Side-chain swaps in a minibinder against 60S ribosomal protein L27

The starting design was an 85-residue minibinder that laid its second and third helices against 60S ribosomal protein L27 from Mesangiospermae, spanning the target's N-terminal region, several strand and loop residues, and its C-terminal tail. Nothing was measured in the laboratory; all structures and binding effects were computed.

Target sequence: MVKFLKQNKAVVVLQGRFAGRKAVIVRSFDDGTRDRPYGHCLVAGIAKYPKKVIRKDSAKKTAKKSRVKAFIKLVNYNHLMPTRYTLDVDLKDVVTVDALQSRDKKVTAAKETKARFEERFKTGKNRWFFTKLRF

Starting binder sequence: HDDEDDEEDEKEFAKALKKLKKLYRKARKKLDEKLKKVKKKDKDRRESLEELKEIIEWIEEEIDEFDFEDAKYFVKAFKKLLKLL

This is the structural model for those sequences.
Amino acid sequence: MVKFLKQNKAVVVLQGRFAGRKAVIVRSFDDGTRDRPYGHCLVAGIAKYPKKVIRKDSAKKTAKKSRVKAFIKLVNYNHLMPTRYTLDVDLKDVVTVDALQSRDKKVTAAKETKARFEERFKTGKNRWFFTKLRF
Amino acid sequence: HDDEDDEEDEKEFAKALKKLKKLYRKARKKLDEKLKKVKKKDKDRRESLEELKEIIEWIEEEIDEFDFEDAKYFVKAFKKLLKLL
């Protein structure tokens, strides 16, 4: 059952504010927790996608187009669609359940997640993850 | 007792798989219809719909390996995916 929702699996969010957005599983809670007694995942995802960058773009224009906004959320298993892809951006030290306990921690974790996603996008790797799905 | 429970479980699993296959086919058909309507110049939309099709085709390749819990999970997931489509 949980074999499709492992750490580093790329998923599509199916419901809520971020429906249609791509995310990566940072941690899975197959048996749930006290507060959430059901299967759920800690995910980090793309709230705002970067734009296409072309060779002719200046360094300034490239930097502007490469901006990403991230979100961090606990998501019910039933609201995730797994994909065949994985994303090996290291987020375990930044994206934690503790980071969701206060506004300040959440803002800090999202800012660092944004930076790591932007760095990965600039390498050209994992292009499908940084491409918005248009339903 | 136990034989009746096993037979009922097998019927429920078969129902879930049948429903999942119907939902998959509906999603695939809807994606194919959308792809026919995409303008030739709109490569981004075409790529996006083809990516969605790849996602559901990958899941369909795995259906023969699903247990009952997998089938129930994906029935719910496909229902939600269809609402996005």

Each candidate carried one swap in the binder and was compared with the reference, the best design up to that point.

The first candidate, K76F, replaced a helix 3 lysine that only grazed target Asn78. The variant was predicted to bind about as well. The ring settled against Asn78, but binder Lys80 lost contact with target His79, possibly offsetting any gain.

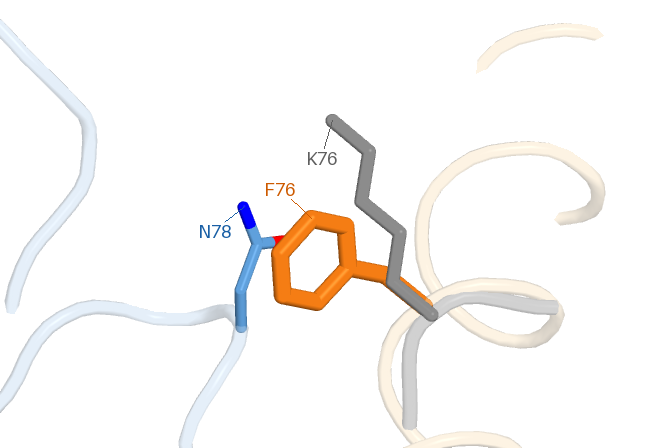
K76F is shown with target Asn78, with the old side chain gray, the new one orange and the target blue. Only one of the repeated predictions is pictured each time, with dashes for its possible hydrogen bonds; the text counts only contacts that most of the models share.

L85W changed the binder's last residue, which rested on target Phe135. The substitution was predicted to reduce affinity. Tryptophan still met Phe135, and the contacts offered no clear explanation.

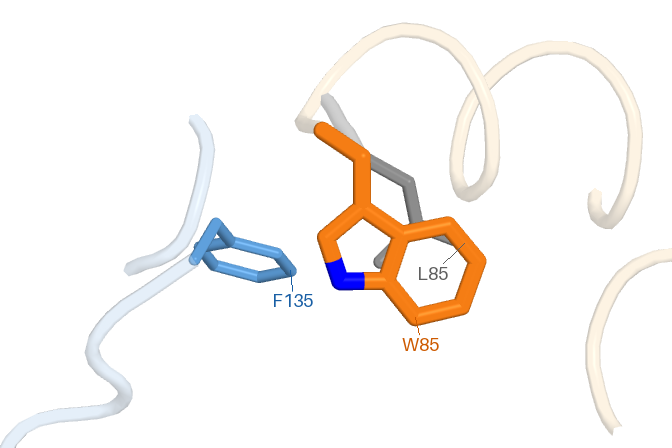
L85W is shown with target Phe135.

In helix 2, L52R replaced a leucine lying against target Leu133 and Phe135. Introducing it greatly decreased predicted affinity. Arginine kept both contacts and hydrogen-bonded to the backbone of target Arg134, but the salt bridge from binder Asp42 to Arg134 disappeared. A positive charge probably suited neither the two nonpolar side chains nor the neighbouring arginine.

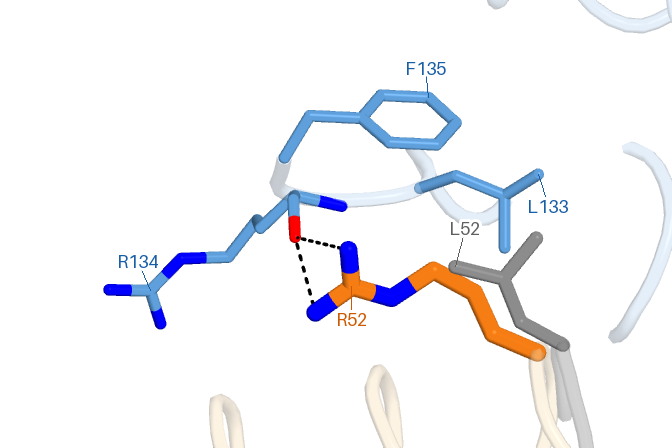
L52R is shown with target Leu133, Arg134 and Phe135.

S48M replaced a helix 2 serine that touched target Leu133 and Arg134 and hydrogen-bonded to the latter's backbone. The variant was predicted to bind far worse. Methionine lay against target Thr131, Lys132 and Leu133 without that bond, suggesting that a long nonpolar chain could not stand in for a small hydroxyl so near the tail's backbone.

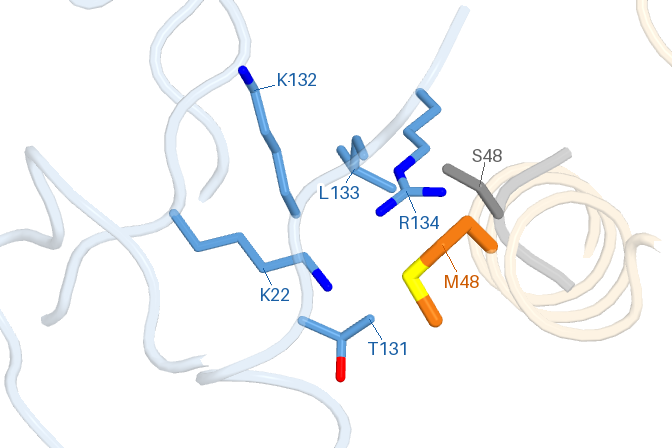
S48M is shown with target Thr131 through Arg134.

L84S altered a helix 3 leucine that contacted target Leu14 and Phe135. The substitution sharply reduced computed affinity. Serine still touched Phe135 and hydrogen-bonded to the Leu14 backbone, but this apparently could not repay the loss of hydrophobic packing on Leu14.

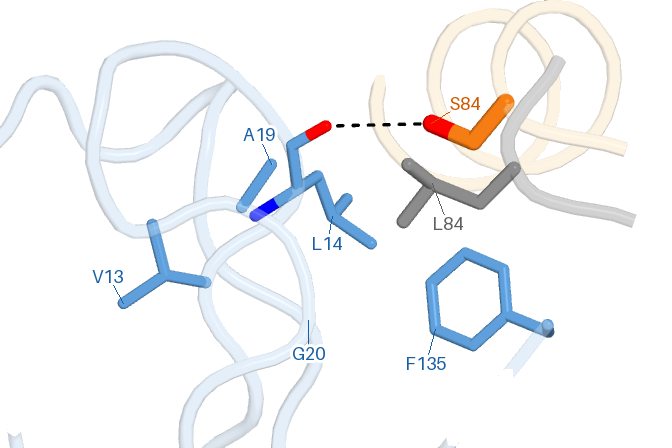
L84S is shown with target residues including Leu14 and Phe135.

D44E lengthened a helix 2 aspartate that formed a salt bridge with target Lys52. Introducing it left predicted affinity essentially unchanged. Glutamate gave up the bridge and merely brushed target Arg134, so that ion pair probably contributed little.

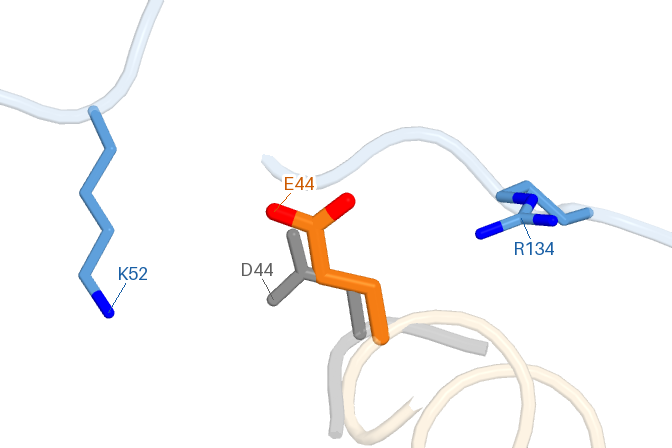
D44E is shown with target Lys52 and Arg134.

R45Y replaced a helix 2 arginine that lay against the likewise positive target Arg134 and hydrogen-bonded to the backbone of target Phe135. The variant was predicted to bind better and became the reference. Tyrosine preserved both interactions and added packing on Phe135. Relief of charge repulsion and the extra aromatic contact may both have helped.

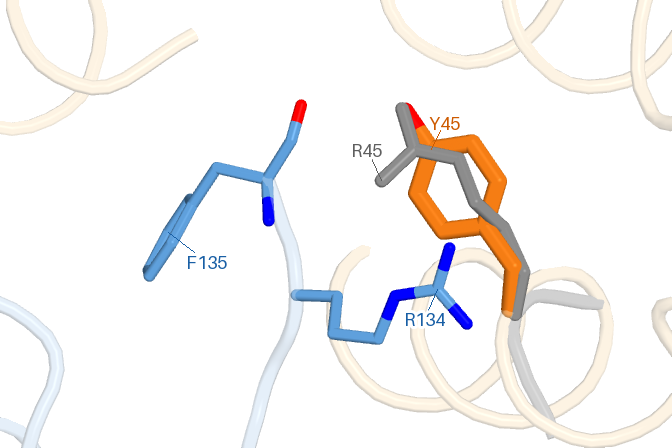
R45Y is shown with target Arg134 and Phe135.

On that background, L52F exchanged the leucine facing target Leu133 and Phe135 for an aromatic residue. The substitution lowered modelled affinity. Both contacts remained, but binder Tyr45 lost its hydrogen bond to the Phe135 backbone, perhaps because the larger ring displaced the tail.

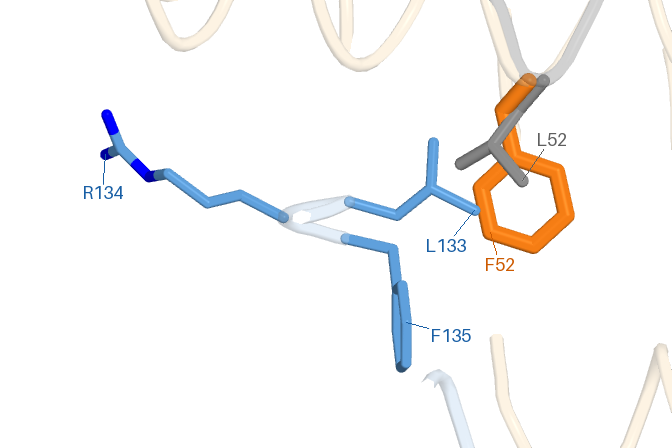
L52F is shown with target Leu133, Arg134 and Phe135.

L84I put an isomer in place of the leucine touching target Leu14 and Phe135. Introducing it made little difference to predicted affinity. Isoleucine packed against both residues, apparently supplying the nonpolar bulk that serine had lacked.

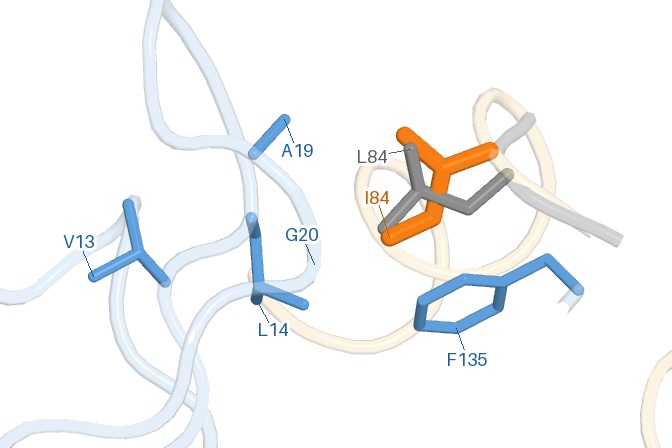
L84I is shown with target residues including Leu14 and Phe135.

A77T enlarged a helix 3 alanine that made only glancing contact with target Leu14, Asn78, Leu80 and Met81. The variant was predicted to bind better, and the swap joined R45Y in the reference. Threonine sat against Leu14 and Asn78, probably filling space that alanine had left open. Binder Asp70 also gained a hydrogen bond to the backbone of target Met1.

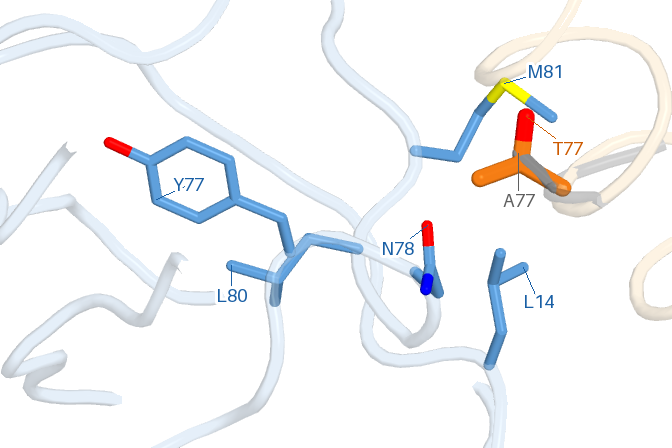
A77T is shown with target Leu14, Tyr77, Asn78, Leu80 and Met81.

K80L replaced a helix 3 lysine that lay along target Leu14, Asn78 and His79 and hydrogen-bonded to target Gln15. The substitution was predicted to be roughly neutral. Leucine retained only the Leu14 and His79 contacts, suggesting that the lysine's carbon chain mattered more than its charged tip.

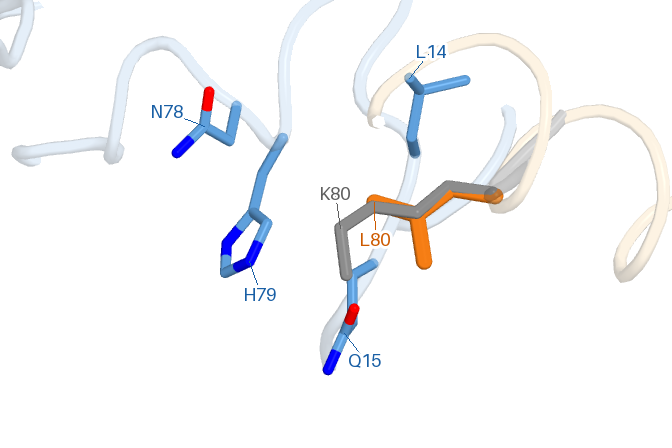
K80L is shown with target Leu14, Gln15, Asn78 and His79.

F74V changed a helix 3 phenylalanine seated against target Phe4, Met81 and Pro82. Introducing it greatly decreased computed affinity. Valine scarcely reached Phe4 and missed the other two, presumably leaving a gap over this hydrophobic patch.

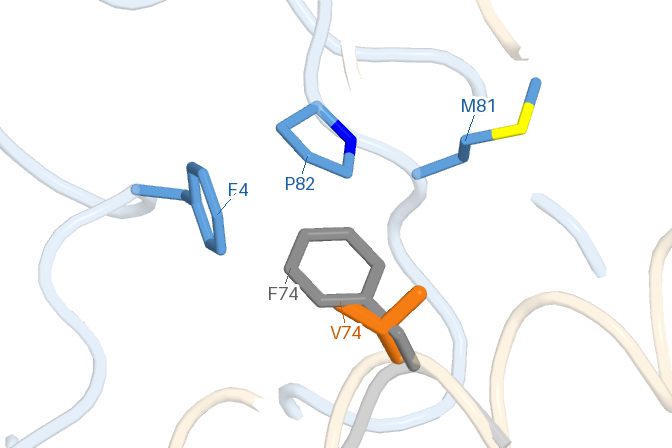
F74V is shown with target Phe4, Met81 and Pro82.

T77P replaced the recently acquired threonine, which contacted target Leu14 and Asn78. The variant was predicted to bind worse. Proline kept Asn78 but lost Leu14 and, having no backbone amide hydrogen, may also have strained helix 3.

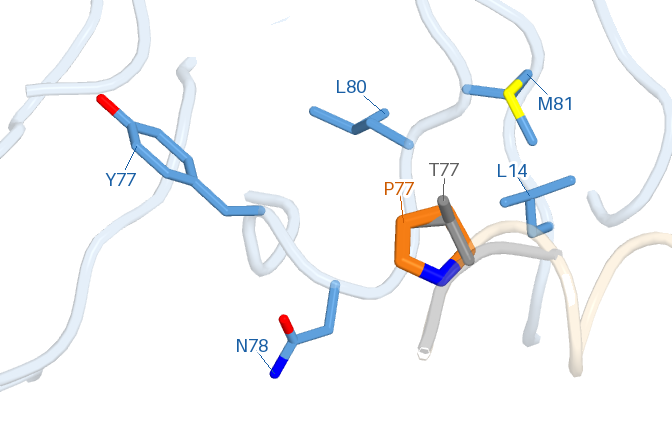
T77P is shown with target residues including Leu14 and Asn78.

E54D shortened a helix 2 glutamate paired with target Arg84. The substitution had little effect on predicted affinity. Aspartate maintained the salt bridge, so either chain length seemed adequate.

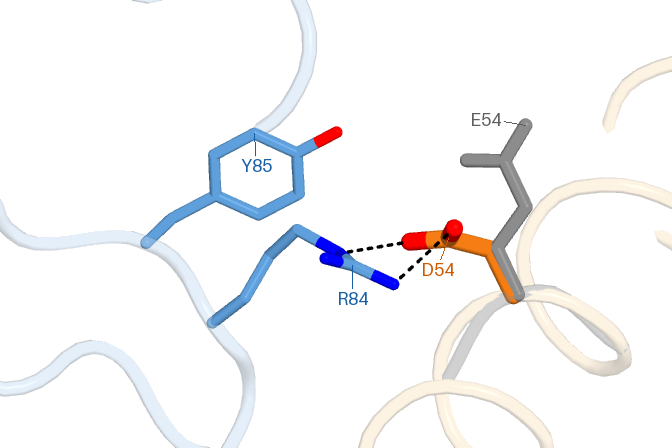
E54D is shown with target Arg84 and Tyr85.

L52I moved the branch point of the leucine beside target Leu133 and Phe135. Introducing it left modelled affinity about the same. Isoleucine held both contacts and disturbed no others. Taken with the arginine and phenylalanine candidates, this suggested a site suited to a medium-sized aliphatic residue.

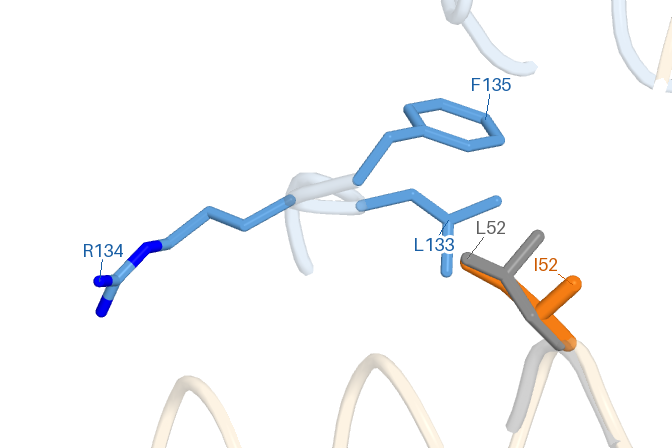
L52I is shown with target Leu133, Arg134 and Phe135.

E65D altered a helix 2 glutamate whose backbone hydrogen-bonded to target Lys3. The variant was predicted to bind about as well. The bond persisted, probably because it did not depend on the binder's side chain.

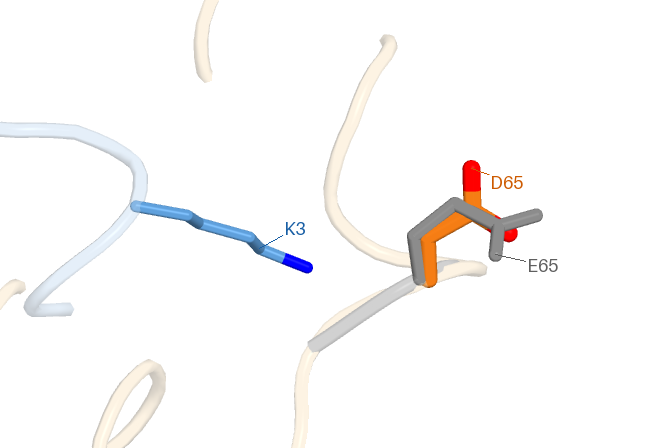
E65D is shown with target Lys3.

F74I placed an aliphatic chain where the phenylalanine ring met target Phe4, Met81 and Pro82. The substitution reduced predicted affinity. Isoleucine reached Phe4 and Pro82 but not Met81, and this partial coverage may explain why the loss was smaller than with valine.

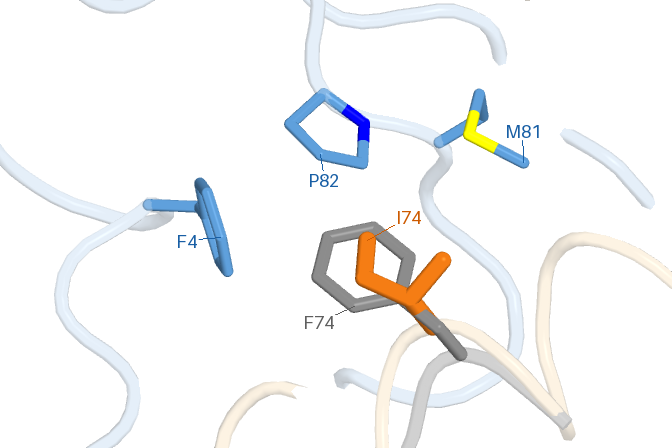
F74I is shown with target Phe4, Met81 and Pro82.

Y73H replaced a helix 3 tyrosine that contacted target Met1, Leu5, Tyr77 and Pro82 and hydrogen-bonded to the backbone of target Leu80. Introducing it decreased computed affinity. Histidine kept that bond, added one to the Tyr77 backbone and touched target Val2, but lost Met1 and Pro82. The larger ring's packing was apparently worth more than an additional polar contact.

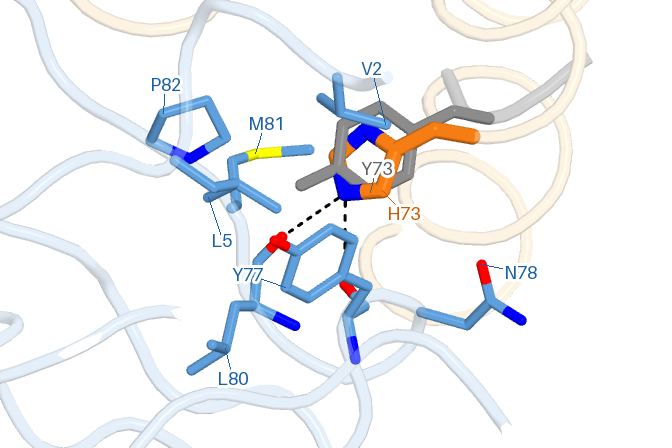
Y73H is shown with target residues including Val2, Leu5, Tyr77, Leu80 and Pro82.

The best design overall carried R45Y and A77T. It was predicted to bind far better than the starting design, and its interface was modelled with confidence.

Final binder sequence: HDDEDDEEDEKEFAKALKKLKKLYRKARKKLDEKLKKVKKKDKDYRESLEELKEIIEWIEEEIDEFDFEDAKYFVKTFKKLLKLL

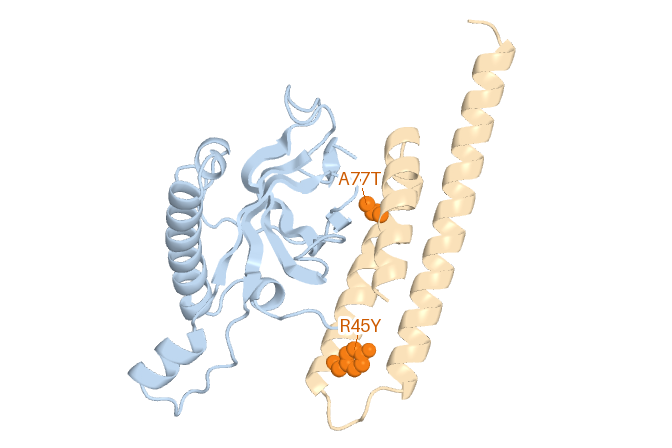
The final complex is shown with the target pale blue, the binder pale orange and the R45Y and A77T side chains as orange spheres.

Taken together, the predictions favored close nonpolar coverage of two target regions. At the patch around target Phe4, Met81 and Pro82, they preferred the large aromatic rings of binder Tyr73 and Phe74 to smaller replacements. Binder Trp58 also made broad contact there but was never varied. Around the target's tail and Leu14, they favored leucine or isoleucine at binder positions 52 and 84, a small hydrogen-bonding serine at 48, tyrosine over arginine at 45, and threonine over alanine or proline at 77.

Binder positions 44, 54, 65, 76 and 80 each tolerated the one swap tried. The predictions disfavored positive charge at binder positions 45 and 52, near target Arg134, along with added bulk at 48, 52 or 85 and a small polar residue at 84. New hydrogen bonds did not rescue candidates that gave up hydrophobic packing or set a charge against a nonpolar surface.